The target is a four helix bundle protein from Robertkochia; the sequence shown may be one domain of it.

Target sequence: MANYHTDYKALPIWKSSLELVQAVYKLLSILPSPEEFHLSALIKKTVVQVPAHIAKGSKKAGNDQEFIQYLDQANSYLYALKAQLSILSDLGLKTPRRIIDNHIKPLRLQIFITKRMMEKTRFDDIS

Starting binder, a 63-residue minibinder: MILRVIVEMPDGDRYSADVEISSEAFRAALGNPDIVEVIIYAETDNPKEAVKDALEEVADLLD

In silico complex, binder last:
């Protein structure tokens, strides 16, 4: 019987997604006004979905197509997060730009590469 | 560093383009390689257009 458990915690995309979560929570913890609490709550909900979907996808390691679908969902949350953080940046907070440039964009590139490597495996199996 | 986007056809033909990545964050996220190759396996009537589409996707990621 195949071992369903995978070591997703060793994946670079998992590690990068945790760094993103930590950076976002740190940013939100030092915001100067509680009047932004609704946006902060929304941002927190959005960012935790990124590692959650990476983890869900890794449980399907024997099914690359399902893993790719979960990575696509993680990408959708990254896009939404970027938009939410851009609202903060429009309010004059430069720290959100650093999170976008140093965490979100590199993670999206890592996910893109990971998806293509998984597609190669399927293609080789057909031949 | 260079990100090399390659479209490989079923017969093994390859069509590629390079993207220069200068950002320290992108390089660090990929382990600071000199070259990263991303291979896309495609059945298409127009592999050069597939490379262009992949480059546009990469450009969106880098922006």
């Amino acid at each position: 019987m195949a071992n369903y458990h995978t070591d997703y915690k060793a994946l670079p995309i998992w590690k990068s997604s945790l760094e993103l979560v930590q950076a976002v929570y740190k940013l939100l913890s030092i915001l100067p006004s509680p009047e932004e609490f609704h946006l902060s709550a929304l941002i927190k909900k959005t960012v935790v979905q990124v590692p959650a979907h990476i983890a869900k996808g890794s449980k399907k390691a024997g099914n690359d197509q399902e893993f790719i679908q979960y990575l696509d969902q993680a990408n959708s949350y990254l896009y939404a997060l970027k938009a939410q953080l851009s609202i903060l940046s429009d309010l004059g907070l430069k720290t959100p730009r650093r999170i976008i440039d140093n965490h979100i964009k590199p993670l999206r590139l890592q996910i893109f590469i990971t998806k293509r490597m998984m597609e190669k495996t399927r293609f080789d199996d057909i031949s | 560093m260079i990100l090399r986007v390659i479209v490989e056809m079923p017969d093994g033909d390859r069509y590629s383009a390079d993207v220069e990545i200068s950002s320290e964050a992108f390089r660090a996220a990929l382990g600071n390689p000199d070259i990263v190759e991303v291979i896309i396996y495609a059945e298409t009537d127009n592999p050069k257009e597939a490379v262009k589409d992949a480059l546009e996707e990469v450009a969106d990621l880098l922006d």

Nothing described here has been tested at the bench: the structures, and every effect on affinity, are predictions from computer models.

## Design 1: A29V/V38S

The first parent sequence is the starting binder, and this design changes A29 in helix 1 and V38 in strand 3. Together, A29V/V38S is expected to reduce affinity. In the parent, A29 lies against target Q110 and its backbone hydrogen-bonds to that residue, while V38 packs against target F112, I113 and R116. The model finds no reliable placement for the variant, so its new contacts are unknown. One likely factor is that serine is small and polar where valine offered nonpolar surface to F112 and I113. The parent sequence is unchanged.

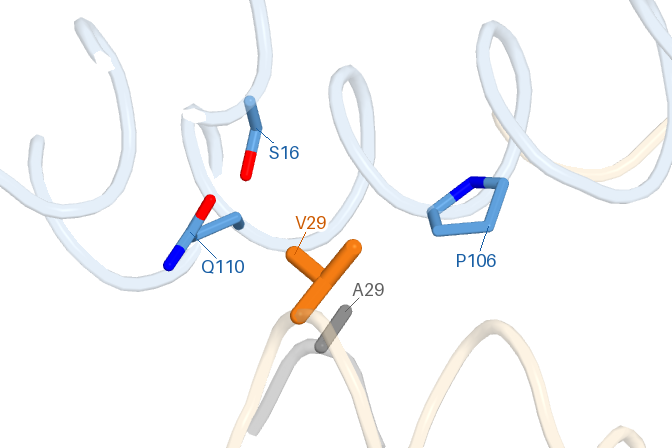
Close-up of A29V near target residues Q110, P106 and S16, with the old side chain in gray, the new one in orange and the target's residues in blue. Each close-up shows one of several predicted models, with close polar atoms joined by dashes; some don't hold up in repeat predictions, and the text doesn't count them.

## Design 2: V38D/E57D/V58L

This design returns to strand 3 with V38D and adds E57D and V58L in helix 2. The set is expected to reduce affinity strongly. In the parent, V38 packs on target F112, I113 and R116; E57 touches F112 and forms a salt bridge with R116; V58 also rests on F112. None of these contacts can be confirmed in the variant, whose position on the target is uncertain. D38 probably hurts by bringing a charge to the nonpolar side chains of F112 and I113, but the three substitutions are not separated. The parent sequence stays.

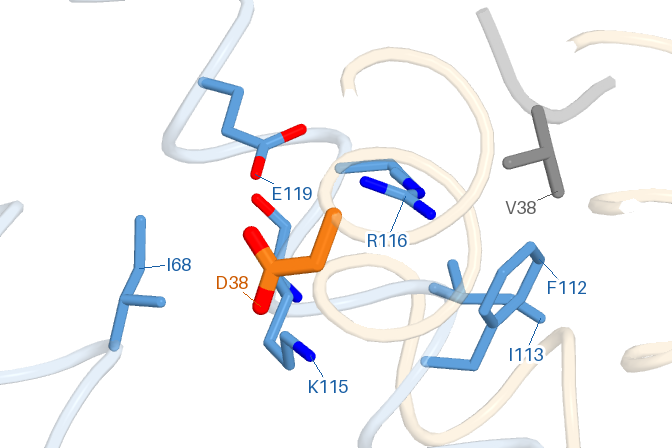
Close-up of V38D, laid onto the earlier design's pose, with target residues F112, I113 and R116 among those drawn.

## Design 3: L30F/L61D

Here L30 in helix 1 becomes phenylalanine and L61 in helix 2 becomes aspartate. L30F/L61D is expected to reduce affinity. The parent's L30 packs on target I113, and its L61 covers target R108, L109 and F112. The modelled complex is too uncertain to show what F30 and D61 do instead. A plausible reason is that D61 gives up the nonpolar surface that leucine offers to L109 and F112, but L30F may contribute too. Neither substitution is kept.

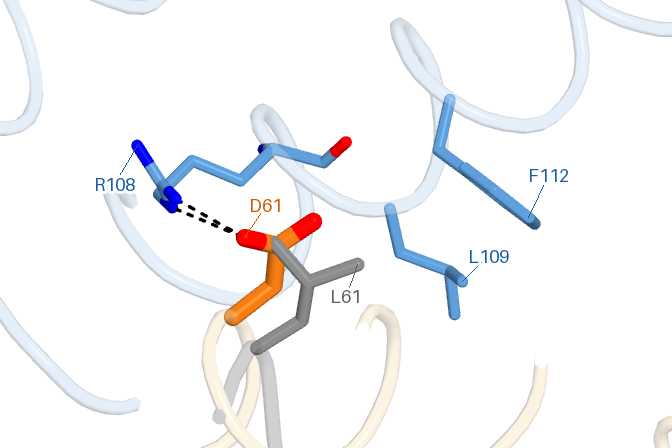
Close-up of L61D with target residues R108, L109 and F112.

## Design 4: E57L/V58A/L62Y

All three substitutions fall in helix 2: E57L, V58A and L62Y. A large reduction in affinity is predicted. In the parent, E57 pairs with target R116 through a salt bridge and also packs on target F112, V58 packs on F112, and L62 makes only light contact with target K105 and L109. No trustworthy arrangement emerges for the variant. Leucine at 57 cannot supply the negative charge that answers R116, which may account for part of the loss. The parent sequence remains the starting binder.

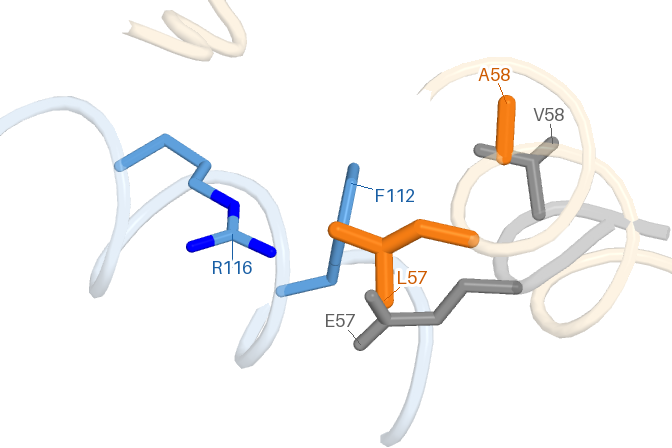
Close-up of E57L and V58A, laid onto the earlier design's pose, with target residues F112 and R116.

## Design 5: A29D/V38L/I40V

This design combines A29D in helix 1 with V38L and I40V in strand 3. It is expected to reduce affinity by a wide margin. The parent's A29 sits on target Q110 with a backbone hydrogen bond, V38 contacts target F112, I113 and R116, and I40 packs on R116. The model cannot place the altered binder with confidence. Aspartate is larger than alanine and charged, so it may be poorly accommodated beside Q110, though the two strand changes could matter as well. The parent is retained.

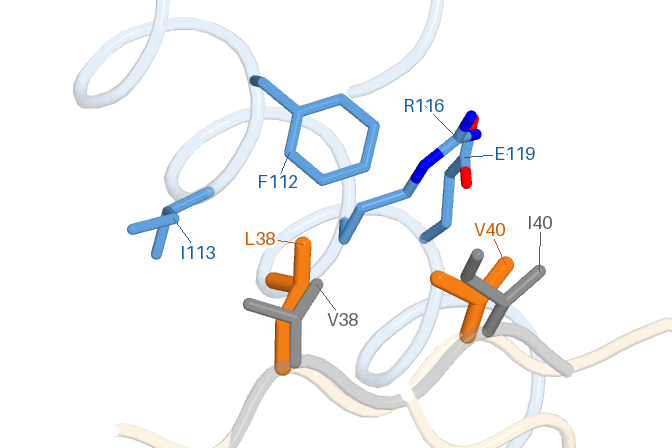
Close-up of V38L and I40V, laid onto the earlier design's pose, with target residues F112, I113 and R116 among those drawn.

## Design 6: L3T/A25H/F26N

L3T lies in strand 1, while A25H and F26N are neighbors in helix 1. This combination, too, is predicted to reduce affinity strongly. In the parent, L3 grazes target L109, A25 packs on target N102, and F26 covers target K105, P106 and L109. How the variant sits on the target is unresolved. Asparagine lacks the large aromatic surface that F26 lays over P106 and L109, and that is a reasonable, though unisolated, explanation. The parent sequence does not change.

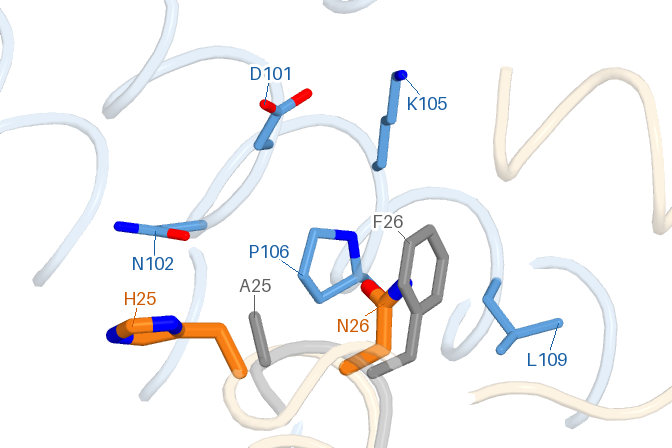
Close-up of F26N and A25H with target residues N102, K105, P106 and L109 among those drawn.

## Design 7: A28R/A54E

A28R is in helix 1 and A54E in helix 2. Together they are expected to enhance affinity. Neither parent alanine has a lasting contact with the target. R28 still has none, but E54 forms a salt bridge with target R116, the same residue that the binder's E57 already engages. That added pairing of opposite charges is the likeliest source of the gain, although A28R was not tested apart from it. Both substitutions are carried forward into the new parent sequence.

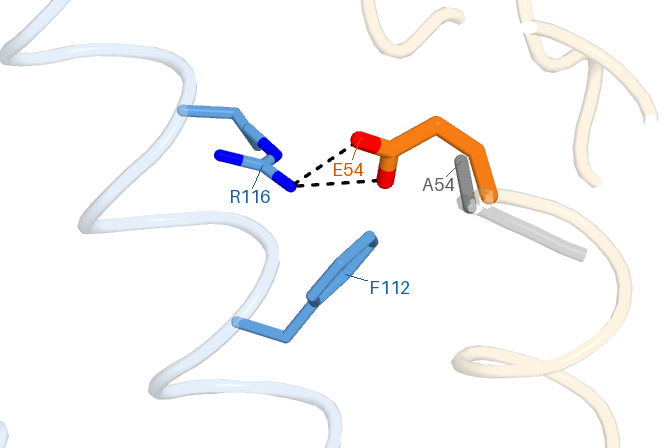
Close-up of A54E with target residues F112 and R116.

## Design 8: D60N/L62Q

Building on the new parent, this design changes two more positions in helix 2, D60N and L62Q. It is expected to reduce affinity strongly. D60 only brushes target R108, and L62 has similarly light contact with target K105 and L109. No dependable pose is found for the variant. D60N removes a negative charge near the basic R108, which may be unfavorable, but such slight contacts do not explain so large a predicted drop. The parent sequence, with R28 and E54, stands.

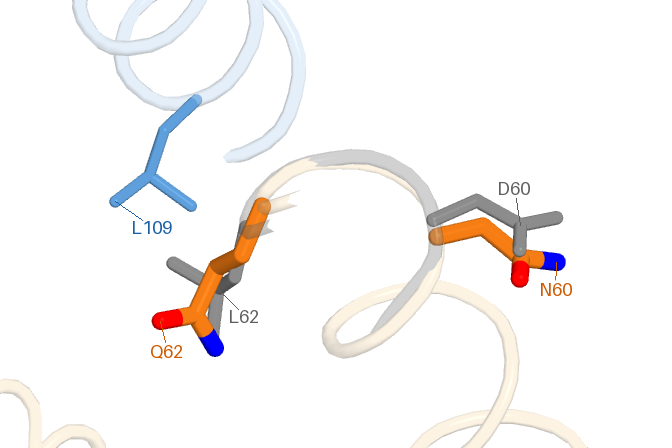
Close-up of L62Q and D60N with target residue L109.

## Design 9: L3I/V38M

L3I in strand 1 and V38M in strand 3 each exchange one nonpolar side chain for another. The pair is expected to reduce affinity. In the current parent, L3 lightly touches target L109 and I113, and V38 packs on target R116. In the variant, I3 packs on L109, while M38 reaches F112 and I113 as well as R116. The binder also shifts on the target. These contacts look fuller, not poorer, so they do not explain the result. The parent is kept.

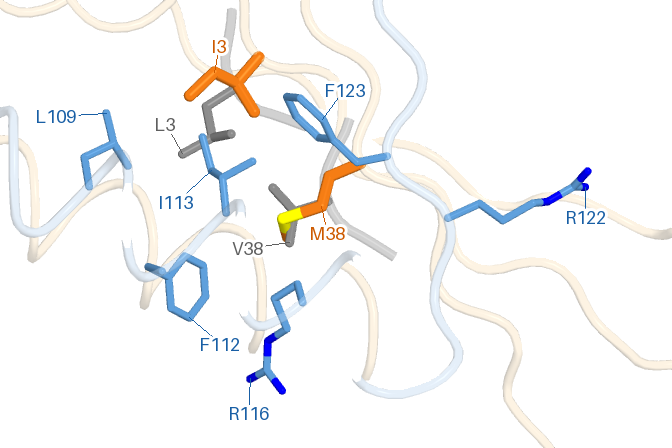
Close-up of V38M and L3I with target residues L109, F112, I113 and R116 among those drawn.

## Design 10: L3M/A29E/I40V

This design joins L3M in strand 1, A29E in helix 1 and I40V in strand 3. A strong loss of affinity is predicted. The parent's L3 has light contact with target L109 and I113, A29 packs on target Q110 and holds it through a backbone hydrogen bond, and I40 packs on target R116. The variant's binding position is not defined well enough to compare. Glutamate is much larger than alanine and carries a charge, so crowding near Q110 is a possible cause. Nothing is carried forward.

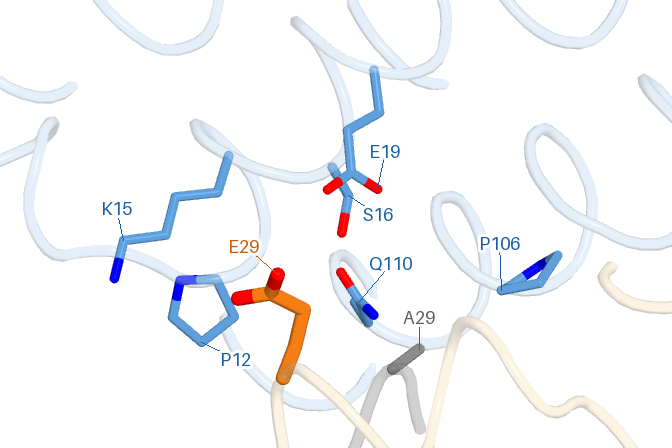
Close-up of A29E with target residues P106 and Q110 among those drawn.

## Design 11: L61Y/L62W/D63Q

Three consecutive residues at the end of the binder change here: L61Y, L62W and D63Q. The design is expected to reduce affinity greatly. In the parent, L61 packs on target R108, L109 and F112, L62 touches K105 and L109 lightly, and the backbone of D63 hydrogen-bonds to K105. The model gives no firm view of the new contacts. Two bulky aromatic side chains replacing leucines may be too large for this stretch, but the triple change leaves the cause open. The parent sequence is unaltered.

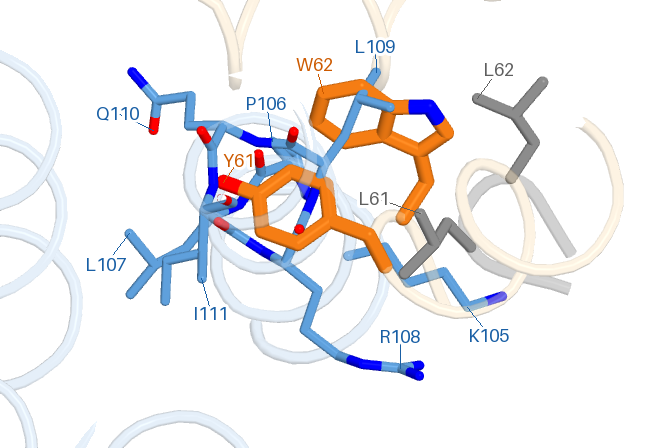
Close-up of L61Y and L62W, laid onto the earlier design's pose, with target residues K105, R108 and L109 among those drawn.

## Design 12: Y41V/L61P/D63L

Y41V is in strand 3, L61P in helix 2 and D63L in the terminal loop. The three together are predicted to reduce affinity strongly. The parent's Y41 packs on target K120 and F123, L61 on target R108, L109 and F112, and the D63 backbone hydrogen-bonds to target K105. Where the variant would sit remains unclear. Proline is smaller than leucine and offers less nonpolar surface to L109 and F112, which may be part of the problem. The parent sequence continues.

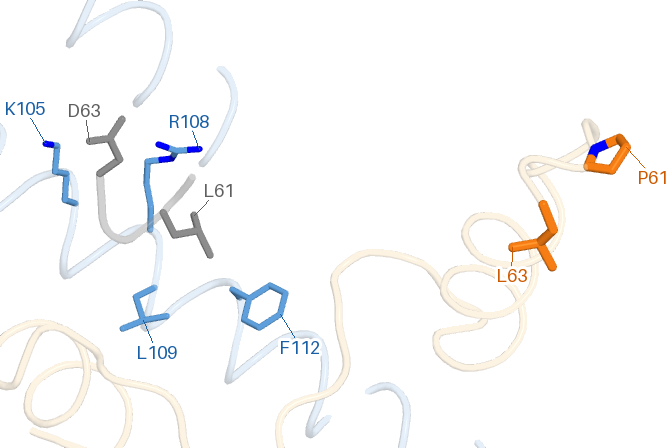
Close-up of L61P and D63L, laid onto the earlier design's pose, with target residues K105, R108, L109 and F112.

## Design 13: V58Y/D63Q

V58Y puts an aromatic residue in helix 2, and D63Q alters the terminal loop. This pair is expected to reduce affinity by a large amount. V58 packs on target F112 in the parent, and the backbone of D63 hydrogen-bonds to target K105. The variant yields no convincing complex. Tyrosine is far larger than valine and may not fit against F112, but D63Q cannot be excluded as a contributor. The parent is again retained.

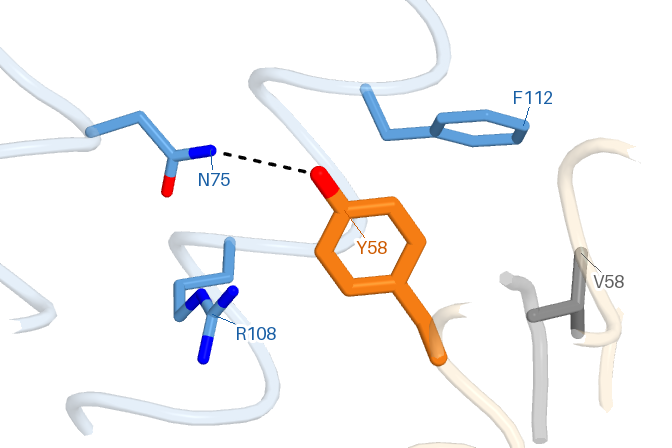
Close-up of V58Y with target residues N75, R108 and F112.

## Design 14: S16T/I39T/L62I

S16T lies in strand 2, I39T in strand 3 and L62I in helix 2. The combination is expected to enhance affinity. Position 16 has no lasting target contact before or after. Position 39 touches target R116 and K120 lightly in both versions, and position 62 goes from light contact with K105 and L109 to light contact with L109 alone. These small differences do not explain the predicted gain, and no one substitution can claim it. All three enter the parent sequence, alongside R28 and E54.

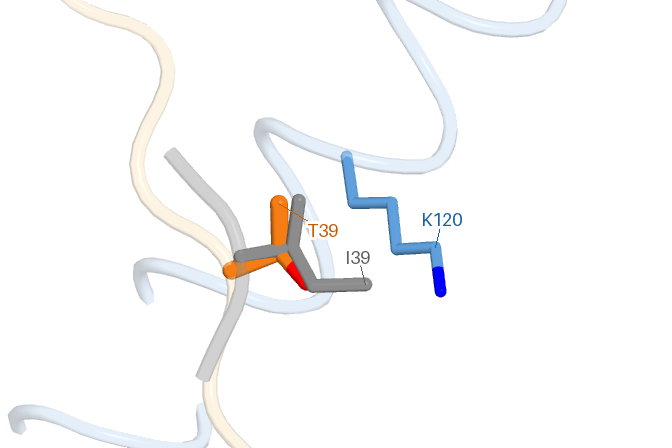
Close-up of I39T with target residue K120.

## Design 15: L30E/Y41L/L61F

This design places L30E in helix 1, Y41L in strand 3 and L61F in helix 2. It is expected to reduce affinity strongly. In the updated parent, L30 packs on target Q110 and I113, Y41 on K120 and F123, and L61 on R108 and F112. The model cannot settle the variant on the target. A negative charge at 30, next to the nonpolar I113, is a plausible cause, though the other two changes are not ruled out. The parent sequence is kept.

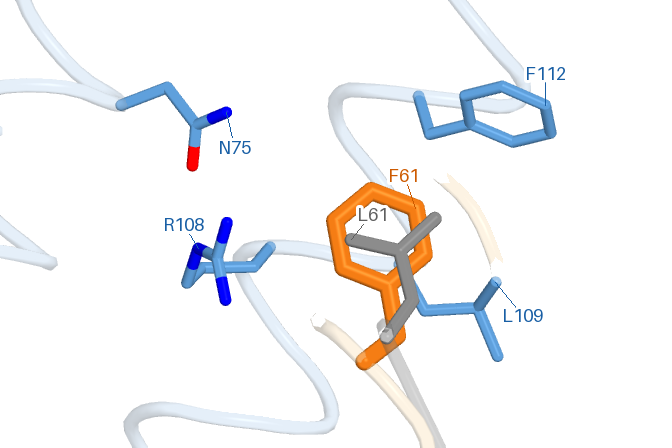
Close-up of L61F with target residues R108, L109 and F112 among those drawn.

## Design 16: Y41L/D63N

Y41L appears again, now with D63N in the terminal loop. The pair is expected to enhance affinity. L41 packs on target K120 and F123 as Y41 did, and the backbone of N63 keeps the hydrogen bond to target K105. The differences lie elsewhere: binder E8 gains a salt bridge with K120 and T39 now packs on it, while R14 brings a like charge close to K120 and V38 loses F112. The E8 pairing may outweigh those costs. Both substitutions join the parent sequence.

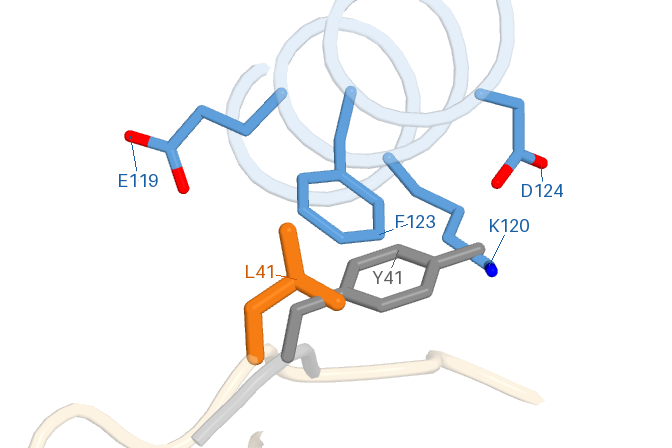
Close-up of Y41L with target residues K120 and F123 among those drawn.

## Design 17: L3F/T39N

L3F enlarges a strand 1 side chain, and T39N changes a polar residue in strand 3. Together they are expected to reduce affinity. The parent's L3 has light contact with target L109 and I113; F3 packs on both and on F112. Position 39 packs on target K120 either way, but binder I40 loses its contact with F112. The larger phenylalanine may gain its contacts at the expense of neighbors such as I40, though this is tentative. The parent sequence is unchanged.

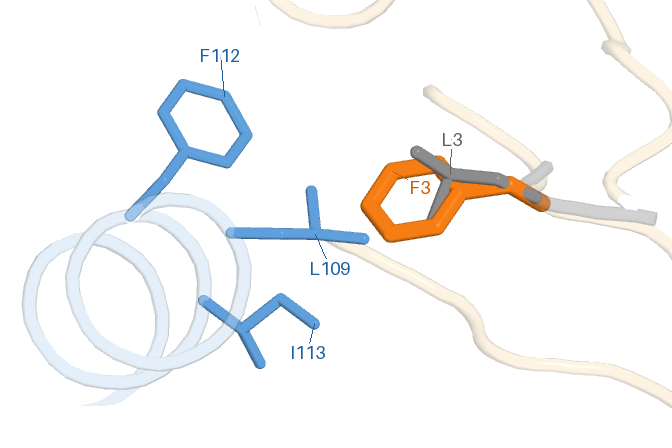
Close-up of L3F with target residues L109, F112 and I113.

## The final design

The best predicted design is therefore the parent from design 16, which carries S16T/A28R/I39T/Y41L/A54E/L62I/D63N. Relative to the starting binder, it is expected to enhance affinity strongly, and its modelled interface is confident.

Final binder sequence: MILRVIVEMPDGDRYTADVEISSEAFRRALGNPDIVEVTILAETDNPKEAVKDELEEVADLIN

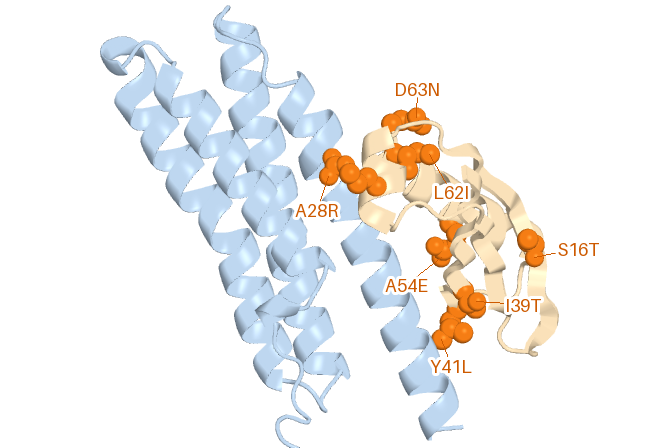
The whole final complex, with the target in pale blue, the binder in pale orange and the side chains that differ from the start as orange spheres.

## What this target wants from a binder

The predictions favor a binder that covers the nonpolar side chains of target L109, F112 and I113 and answers the positive charges of R116 and K120. Every design changed at least two residues, so the lessons about single positions remain provisional.

In helix 1, F26 supplies aromatic surface over K105, P106 and L109, and L30 supplies nonpolar surface at I113. A29 is best left small: valine, aspartate and glutamate there all occur in designs predicted to be weaker. In strand 3, V38 looks sensitive, since serine, aspartate, leucine and methionine all accompany losses. I40 is best kept, and leucine serves at 41 in the final design.

In helix 2, V58 and L61 suit the surface around F112, and no replacement tried at either position appears in an improved design. Glutamates at 54 and 57 both pair with R116, and E8 in strand 1 pairs with K120. At 63, where the contact comes from the backbone, asparagine is accepted in the final design.

The predictions advise against putting acidic residues at 29, 30, 38 or 61, removing the negative charge at 57, or placing bulky aromatics at 58 and 61. More contact is not a sufficient guide: L3I/V38M and L3F/T39N both gain contacts, yet are expected to bind less well. R14, close to the like-charged K120, remains an untested weak point.